The target is the phycobilisome degradation protein NblA from Chamaesiphon.

Target sequence: MNQSTTVSPSVLRLIWKSVLEFNYQILLSLPDRDLSEAIAQKVKERIVLAPDEAQRLDDYVASKLLLIRDLAIVN

Starting antibody Fv, with heavy (H:) and light (L:) chains each numbered sequentially: VH: QITLKESGPTLVKPTQTLTLTCTVSGFSVADHDVHWIRQPPGKALEWLGVIEYNDDKYYNAAFMSRLTITKDNSKNQVVLTMNNMDPVDTATYYCARQDKELLAIAYWGQGTLVTVSS VL: DIQMTQSPSSLSASVGDRVTITCKASQDLLFFVAWYQQKPGKAPKLLIYDADLRHTGVPDRFSGSGYGTDFTFTISSLQPEDIATYFCQQYLYKRRTFGQGTKLEIK

Here is the predicted structure of the unmutated complex.
């Protein structure tokens, strides 16, 4: 099912900008839940989200953890 | 205004080491990432490497063995060193700054042509 | 390393034509693709970032699209001053990669 289509383009860009601000050792070392929460929290510091928007953010970030870790491994 | 300017020798002999200096103004190299890109005459842009604000460095794999990028925050300068120059390394060399918000490279120096000839 | 393959390598078009250049990536880049214009003897100029956003001061006739591995750059109505070489570039990965360029000439 298409879970990533519920995140607005502006939120999408903010998510990935936030991911790229992390130290890559942190992207590799945190367990899945902690990493997902750290990224989501960094986004929520920059934008106010309604509860359903915040849930869609959390779901999106969780769905991308493999790619996020691959960015740190390849670099 | 944000400016970057490449300086150094325009003629280098084969096997010599090239050293280019990027002098910047309008920003601090302690706060921004600076890239080096080159372009052989009539050919494509080749990304060489980046030195990030925190001194992390990443290099194009094809050049890693002979390429070093360093910086001096107090002089606001970034330095490219490339060992064992060969005529195929003849190119215009650019330094360029990544935009913090866009993440794309947005500010370029005018470039300097370096000729490597026997 | 990430490959960026541009098509075509060169093209010639008339003033007023719609011009399309494509860039294919060897890996998923999400939206992290930029397009640059380079006029002869000049440094490249950023036109499009994040696949589809115009940089400040870039005319509306320039646009970009794409997500993932397939990206398109379009000039909706070619002007004489658009003679240049155009490059795509990925910036998701630290080691950046440029496409090989597309030389655009006007008939």
């Amino acid at each position: 099912m298409n879970q990533s289509t519920t995140v607005s383009p502006s939120v999408l860009r903010l998510i990935w900008k936030s991911v790229l601000e992390f130290n890559y050792q942190i992207l590799l070392s945190l367990p899945d839940r902690d990493l997902s929460e750290a990224i989501a929290q960094k986004v929520k510091e920059r934008i106010v989200l309604a509860p359903d928007e915040a849930q869609r953010l959390d779901d999106y970030v969780a769905s991308k953890l493999l790619l996020i870790r691959d960015l740190a491994i390849v670099n | 205004q944000i400016t970057l300017k490449e300086s150094g020798p325009t003629l280098v002999k084969p096997t010599q080491t090239l050293t280019l200096t990027c002098t910047v103004s309008g920003f601090s190299v302690a706060d921004h990432d600076v890239h080096w890109i080159r372009q052989p005459p009539g050919k494509a842009l080749e990304w060489l490497g980046v030195i990030e604000y925190n001194d992390d460095k990443y290099y194009n794999a094809a050049f890693m063995s002979r390429l070093t990028i360093t910086k001096d925050n107090s002089k606001n300068q970034v330095v490219l060193t490339m060992n064992n120059m060969d005529p195929v390394d003849t190119a215009t060399y650019y330094c360029a700054r990544q935009d913090k918000e866009l993440l794309a490279i947005a500010y370029w120096g005018q470039g300097t042509l370096v000729t490597v000839s026997s | 390393d990430i490959q960026m393959t541009q098509s075509p390598s060169s093209l010639s078009a008339s003033v007023g034509d719609r011009v399309t250049i494509t860039c294919k990536a060897s890996q998923d880049l999400l939206f992290f693709v930029a397009w640059y214009q380079q006029k002869p003897g000049k440094a490249p100029k950023l036109l499009i970032y994040d696949a589809d956003l115009r940089h400040t001061g870039v005319p509306d006739r320039f646009s970009g699209s794409g997500y993932g591995t397939d990206f398109t750059f379009t000039i909706s109505s070619l002007q004489p001053e658009d003679i240049a070489t155009y490059f795509c570039q990925q910036y998701l990965y630290k080691r950046r990669t440029f496409g090989q360029g597309t030389k655009l000439e006007i008939k």

All structures here are computed, so every effect on binding is a prediction rather than a measurement.

The first mutant changes L:Lys94 to Tyr and L:Arg95 to Phe in CDR-L3. The lysine rests against the target's Tyr24 and Asn75, with a backbone hydrogen bond to the latter, while the arginine grazes Val74 and Asn75. Predicted binding is greatly reduced. No reliable complex emerges, so one can only infer that two aromatic rings suit the target's C-terminal end less well than flexible, positive side chains. The starting design remains the template, the best design so far, on which each mutant is built.

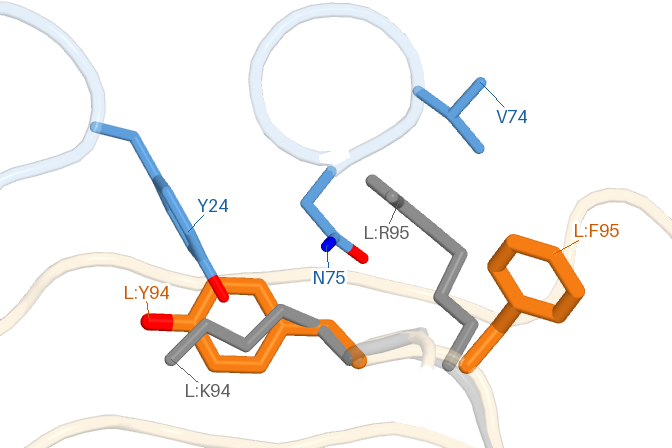
L:Lys94 to Tyr and L:Arg95 to Phe near target Tyr24, Val74 and Asn75, with old side chains gray, new ones orange and target residues blue. The close-ups each come from a single predicted structure, whose polar contacts are dashed; the text follows the consensus of the predictions, so the two can differ.

Next come H:Asp55 to Gly in CDR-H2 and L:His55 to Asn in CDR-L2, where neither original residue keeps contact with the target. Predicted binding is essentially unchanged. The replacements make no lasting contact either, which probably explains the tolerance, and they are not kept.

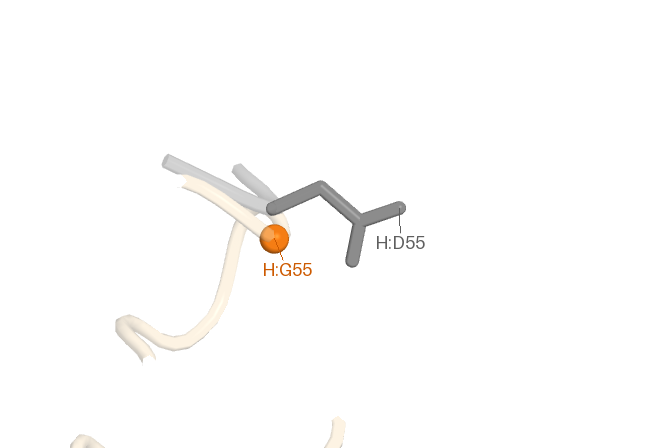
The site of H:Asp55 to Gly, with no target residue near enough to draw.

Three light-chain loops now change together: L:Phe31 to Leu, L:Asp50 to Arg and L:Leu92 to Tyr. On the target, the phenylalanine covers Leu12, Arg13 and Trp16, the aspartate forms a salt bridge with Arg13, and the leucine meets Leu71. The calculation strongly disfavors this mutant and cannot place it with confidence. Putting arginine opposite arginine plausibly turns attraction into repulsion, though altered packing at the other two sites may contribute.

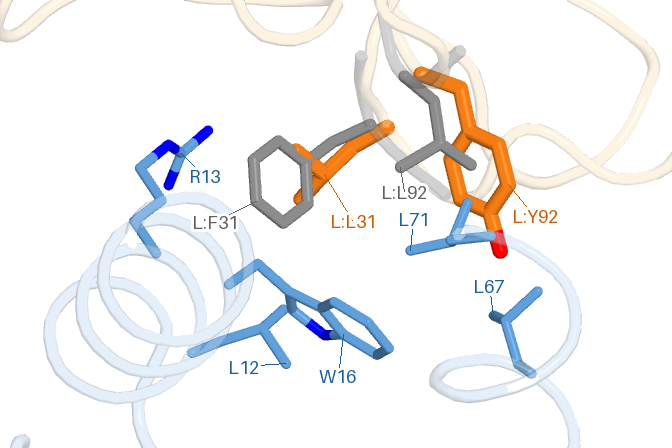
L:Leu92 to Tyr and L:Phe31 to Leu, overlaid on the template's pose beside target Leu12, Arg13, Trp16, Leu67 and Leu71.

H:Leu103 to Phe in CDR-H3 is paired with L:Asp52 to Asn in CDR-L2. The leucine lies against target Leu20, and the aspartate makes a salt bridge to target Arg13. The predicted effect is positive, and this mutant becomes the template. H:Phe103 reaches the target's Lys17 as well as Leu20, while L:Asn52 hydrogen-bonds to Arg13. The broader ring may bury more of the helix surface, although neither substitution is tested alone.

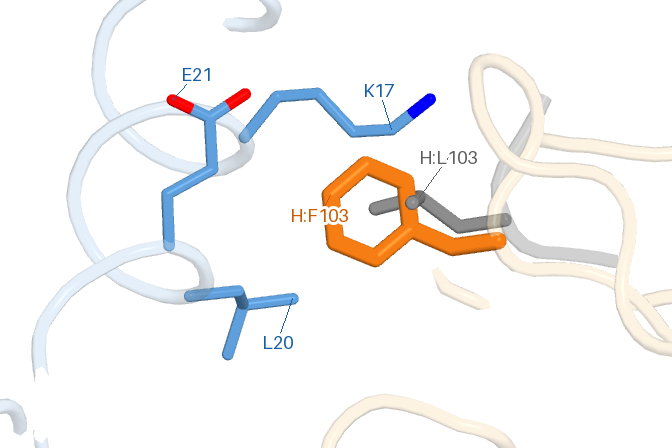
H:Leu103 to Phe beside target Lys17, Leu20 and Glu21.

Another mutant combines H:Tyr58 to Leu in CDR-H2 with L:Leu30 to Val and L:Phe31 to Arg in CDR-L1. The tyrosine touches target Asn75, the leucine target Trp16 and Leu67, and the phenylalanine the patch around target Arg13. Together these are expected to hurt binding badly, and no dependable pose is found. L:Arg31 is a reasonable suspect, since it trades a nonpolar ring for a positive charge beside an already basic surface.

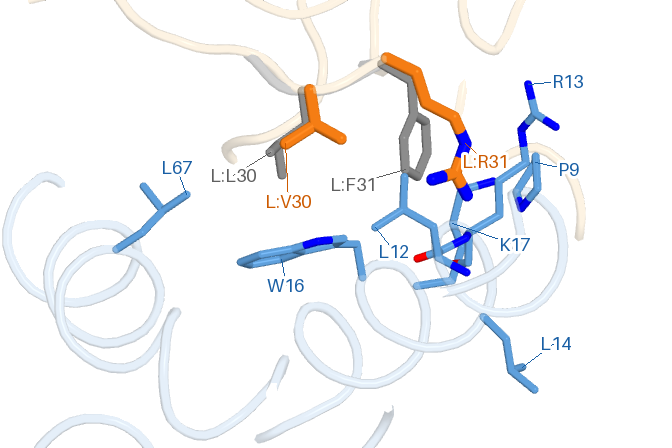
L:Phe31 to Arg and L:Leu30 to Val, overlaid on the template's pose near target Leu12, Arg13, Trp16, Lys17 and Leu67.

In the heavy chain, H:Tyr58 to His joins the CDR-H3 substitutions H:Glu101 to Thr and H:Leu102 to Glu. The tyrosine leans on target Asn75, the glutamate brushes target Lys17, and the leucine hydrogen-bonds to that lysine through its backbone. Predicted binding is improved, and all three enter the template. H:Glu102 keeps the backbone bond and adds a salt bridge to Lys17, a likely source of the gain, and L:Phe31 now reaches the same lysine. H:Thr101 remains peripheral, while H:His58 and L:Lys94 let go of Asn75.

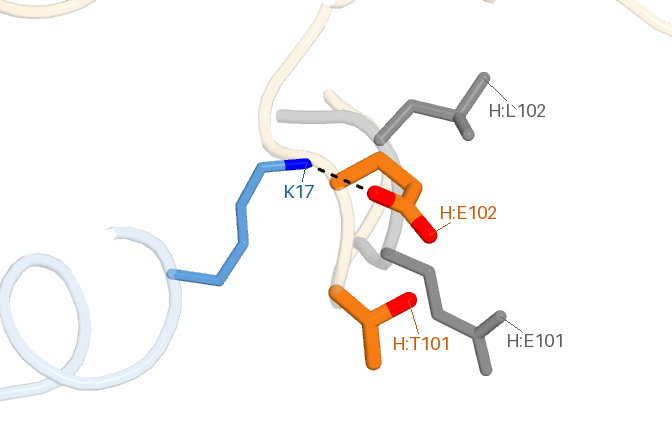
H:Leu102 to Glu and H:Glu101 to Thr beside target Lys17.

Larger aromatics arrive with L:Leu30 to Tyr, L:Phe32 to Trp and L:Tyr93 to Trp. The leucine sits on the target's Trp16 and Leu67, the phenylalanine on Trp16, Lys17 and Leu20, and the tyrosine on Leu71, with a hydrogen bond to Asp70. This set is predicted to impair binding severely. There is no trustworthy pose to inspect, but three enlargements may overcrowd a surface that is already well covered.

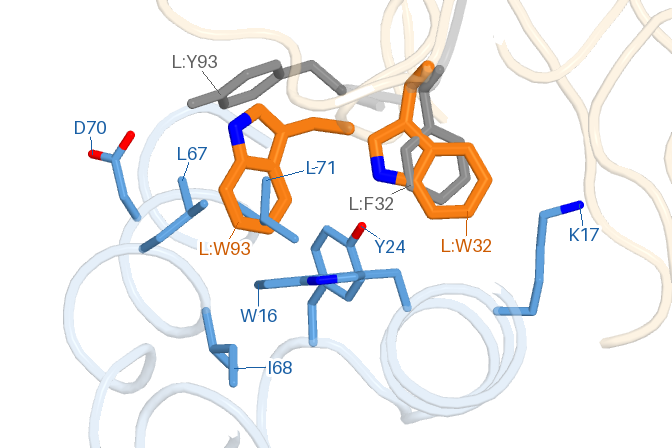
L:Tyr93 to Trp and L:Phe32 to Trp, overlaid on the template's pose near target Trp16, Lys17, Tyr24, Leu67, Asp70 and Leu71.

H:Gln98 to Glu, L:Asn52 to Asp and L:His55 to Asn alter three residues with no persistent target contact in the current template. The predicted effect is about neutral, so the template stays. L:Asp52 recovers its salt bridge with target Arg13, and L:Lys94 replaces L:Arg95 against target Asn75. An acid at L:52 therefore seems optional, perhaps because other binder acids already serve this basic patch.

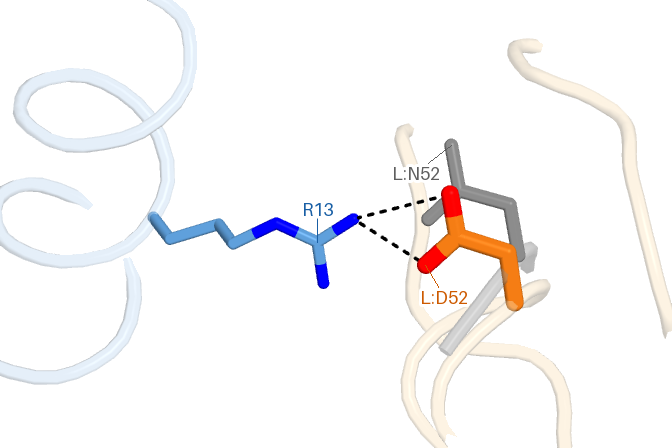
L:Asn52 to Asp beside target Arg13.

The following mutant carries L:Leu30 to Val and L:Arg95 to Lys. The leucine spans target Trp16 and Leu67, and the arginine lies along target Asn75, hydrogen-bonding to its backbone. The calculation shows no real preference, and neither substitution is adopted. Valine retains only Trp16, which L:Leu92 now also touches, and lysine scarcely reaches Asn75. The lost contacts appear either dispensable or compensated.

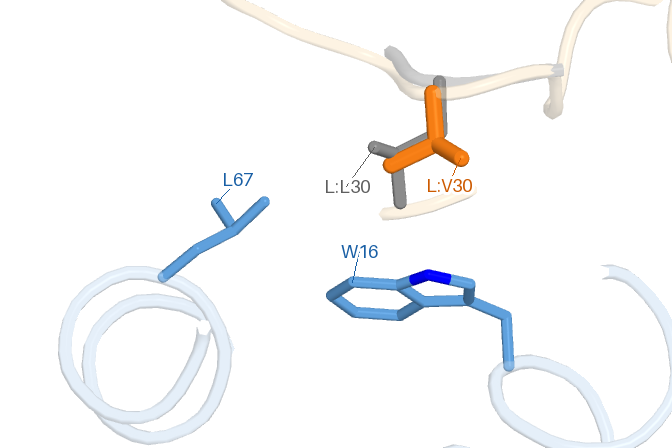
L:Leu30 to Val beside target Trp16 and Leu67.

L:Gln27 to Leu in CDR-L1 comes with L:Asp50 to Arg. The glutamine only skims target Asp70, whereas the aspartate rests on target Arg13 and pairs with the charge of Lys17. Predicted binding is sharply reduced. The antibody adopts a different pose, with L:Leu27 against target Glu45 and L:Arg50 lacking a steady partner. Repulsion from the basic patch could account for the move.

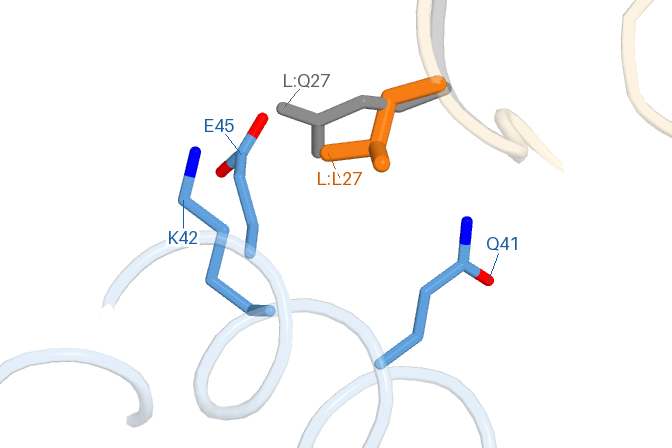
L:Gln27 to Leu near target Gln41, Lys42 and Glu45, with the template overlaid on the mutant's pose.

Two rings give way to branched side chains in H:Phe103 to Ile and L:Phe32 to Val. Both phenylalanines contact the target's Lys17 and Leu20, and the light-chain one also meets Trp16. The predicted effect is strongly negative, with no convincing placement of the antibody. Shrinking both residues at once may leave too little nonpolar surface around Leu20.

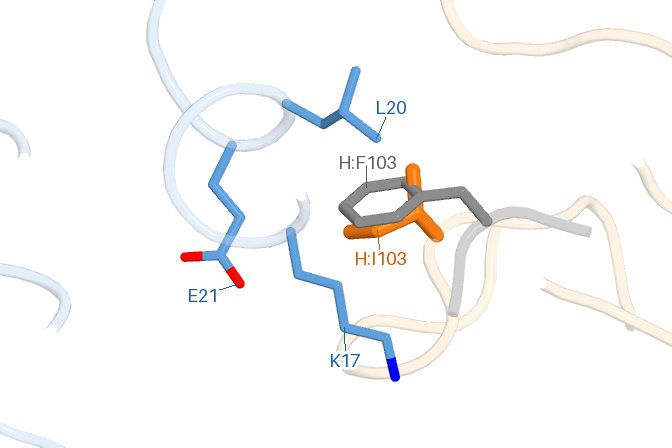
H:Phe103 to Ile near target Lys17, Leu20 and Glu21.

H:His58 to Gln is then combined with L:Leu30 to Tyr. The histidine has no regular target partner, and the leucine contacts target Trp16 and Leu67. This pair is heavily disfavored by the calculation. Tyrosine keeps both contacts, and H:Gln58, L:Tyr93 and L:Lys94 all engage target Asn75. However, L:Tyr93 loses its hydrogen bond to target Asp70, L:Arg95 its bond to Asn75, and L:Phe31 its contact with target Lys17. Bulk at L:30 may displace neighboring residues, which would fit both tyrosine mutants faring poorly while valine can be tolerated.

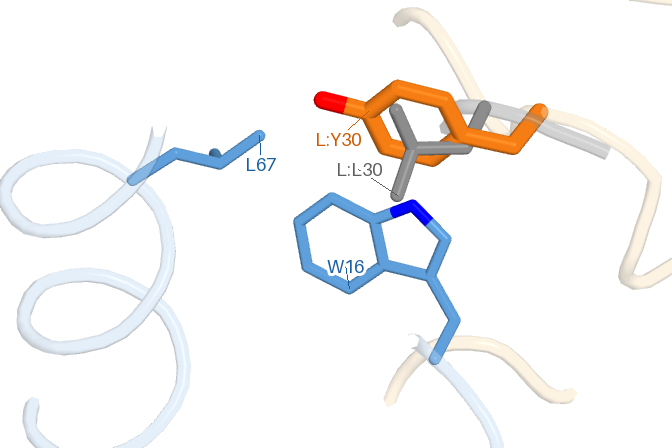
L:Leu30 to Tyr beside target Trp16 and Leu67.

Consider next H:Glu102 to Leu with L:His55 to Ala. The glutamate holds target Lys17 by a salt bridge and a backbone hydrogen bond, while the histidine makes no sustained contact. The mutant is expected to hurt binding greatly. The backbone bond survives, but the salt bridge disappears, as does the contact of L:Phe31 with Lys17. New hydrogen bonds from L:Asp50 and L:Asn52 to target Arg13 do not compensate. Since L:55 accepts asparagine in other mutants, the missing charge at H:102 is the likelier cause.

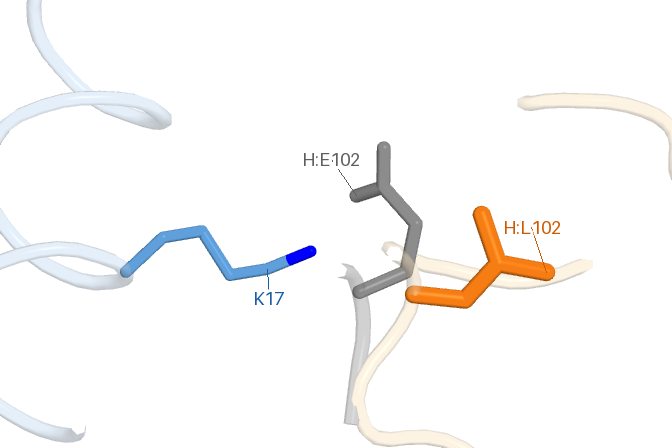
H:Glu102 to Leu beside target Lys17.

A further mutant has H:Asn54 to Leu, L:Asp50 to Lys and L:Arg95 to Ser. The original residues respectively graze the target's Asn23, engage Arg13 and Lys17, and hydrogen-bond to Asn75. Predicted binding is reduced. The pose changes, and none of the new residues maintains a target contact. As with arginine, a positive charge at L:50 probably conflicts with the basic helix face.

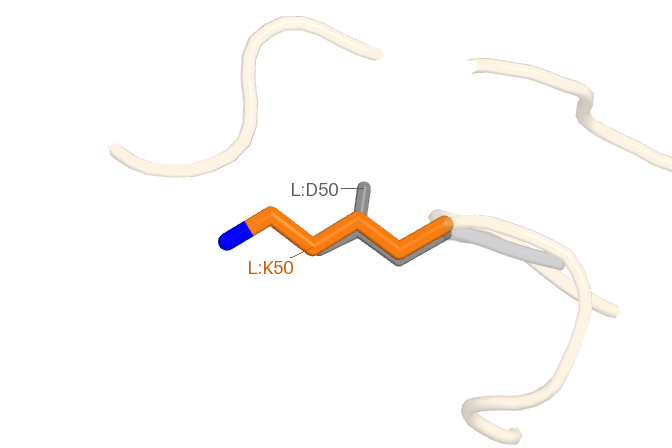
L:Asp50 to Lys, with the template overlaid on the mutant's pose and no target residue near enough to draw.

L:Gln27 to Arg and L:Tyr93 to Asn both concern target Asp70, which the glutamine just reaches and the tyrosine hydrogen-bonds while covering target Leu71. The combination is predicted to impair binding by a wide margin. L:Arg27 does form a salt bridge with Asp70, but L:Asn93 contacts only target Asn75, and L:Phe31 leaves target Lys17. The new ion pair apparently cannot replace a side chain that supplies both hydrophobic packing and a hydrogen bond.

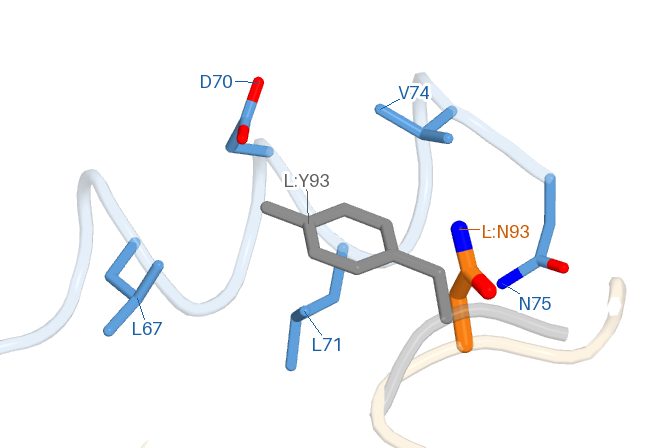
L:Tyr93 to Asn among target Leu67, Asp70, Leu71, Val74 and Asn75.

H:Ala106 to Val in CDR-H3 accompanies L:Phe32 to Leu. The alanine has no consistent target contact, while the phenylalanine presses on the target's Trp16, Lys17 and Leu20. The calculation favors this mutant, which becomes the template. H:Val106 still has no target partner, L:Leu32 touches the same three residues only lightly, and L:Phe31 loses Lys17. These contacts do not explain the gain, and neither substitution can be credited alone.

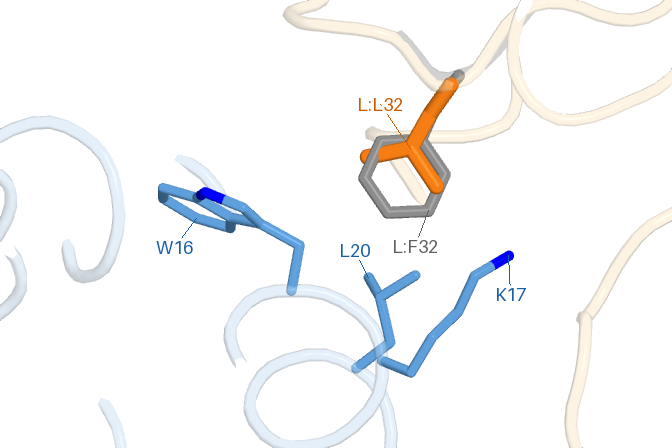
L:Phe32 to Leu beside target Trp16, Lys17 and Leu20.

In CDR-L3, L:Leu92 to Met and L:Tyr93 to Met replace two residues lying on target Leu71, of which the tyrosine also touches Val74 and hydrogen-bonds to Asp70. The predicted effect is negative. Both methionines keep Leu71, L:Met93 retains Val74, and L:Met92 takes over target Leu67 from L:Leu30. With nonpolar coverage largely preserved, the cost may lie in the lost Asp70 bond or in methionine's greater flexibility.

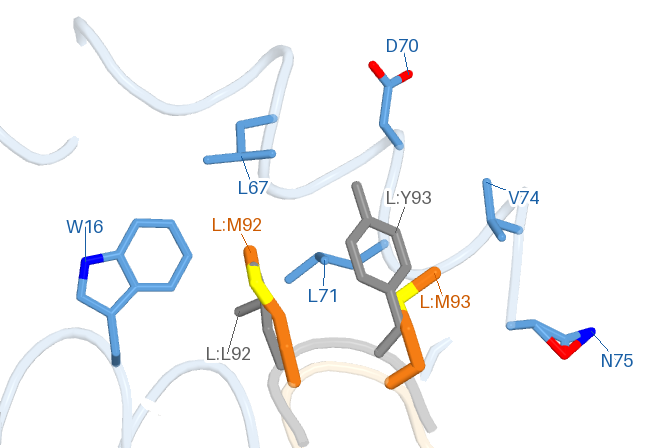
L:Tyr93 to Met and L:Leu92 to Met near target Trp16, Leu67, Asp70, Leu71 and Val74.

H:Phe103 to Leu, L:Asp50 to Tyr and L:Lys94 to Thr are tried together. The phenylalanine covers the target's Lys17, Leu20 and Glu21, the aspartate forms salt bridges with Arg13 and Lys17, and the lysine touches Asn75. Predicted binding is much reduced. In the altered pose, H:Leu103 meets target Gln25, L:Thr94 hydrogen-bonds to the backbone of target Glu21 and Phe22, and L:Tyr50 has no stable partner. Losing the aspartate's salt bridges may release the antibody from its site.

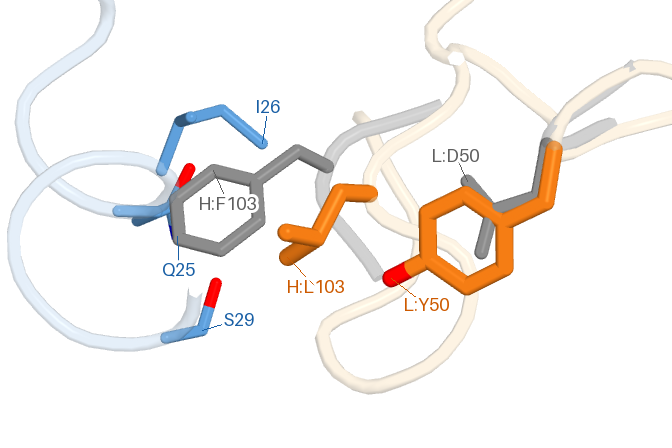
H:Phe103 to Leu and L:Asp50 to Tyr with target Gln25, Ile26 and Ser29, the template overlaid on the mutant's pose.

The best design overall carries H:Tyr58 to His, H:Glu101 to Thr, H:Leu102 to Glu, H:Leu103 to Phe, H:Ala106 to Val, L:Phe32 to Leu and L:Asp52 to Asn. Its predicted binding is far better than that of the starting antibody, and its interface is modeled with confidence.

Final sequence: VH: QITLKESGPTLVKPTQTLTLTCTVSGFSVADHDVHWIRQPPGKALEWLGVIEYNDDKHYNAAFMSRLTITKDNSKNQVVLTMNNMDPVDTATYYCARQDKTEFAIVYWGQGTLVTVSS VL: DIQMTQSPSSLSASVGDRVTITCKASQDLLFLVAWYQQKPGKAPKLLIYDANLRHTGVPDRFSGSGYGTDFTFTISSLQPEDIATYFCQQYLYKRRTFGQGTKLEIK

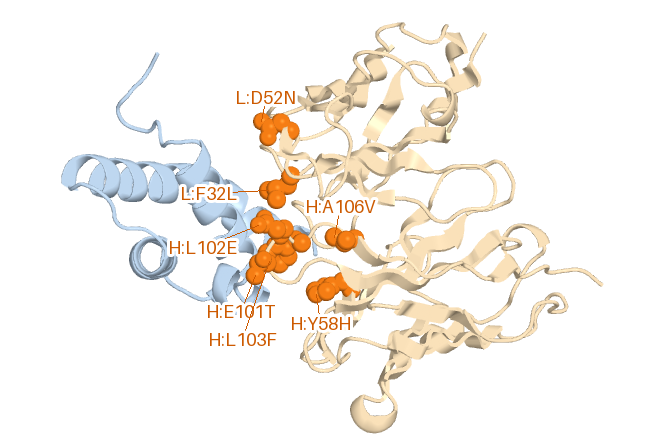
The whole final complex, with the target pale blue, the binder pale orange and side chains that differ from the start as orange spheres.

For this target, the predictions favor acidic side chains facing its Arg13 and Lys17. L:Asp50 and H:Glu102 each form salt bridges to both in the final model, while an additional acid at L:52 seems unnecessary. Every mutant replacing L:Asp50 is disfavored and loses or shifts its pose, although each carries other substitutions too.

Around these charges, the predictions favor nonpolar side chains of suitable size: phenylalanine at H:103 over target Lys17, Leu20 and Glu21, phenylalanine at L:31 over target Leu12, Arg13 and Trp16, a modest aliphatic residue at L:30, and leucine at L:32. Toward the target's C-terminus, they favor L:Leu92 on Leu71 and L:Tyr93, whose ring covers Leu71 and Val74 while the residue hydrogen-bonds to Asp70. Long, basic residues at L:94 and L:95 suit the region near target Asn75, though individual contacts there come and go.

The calculations argue against positive charge at L:50 or L:31, tyrosine at L:30, paired aromatics at L:94 and L:95, shrinking H:103 and L:32 together, and giving up H:Glu102 or L:Tyr93. New polar contacts at the edge of the site are not predicted to make up for losses at these central positions.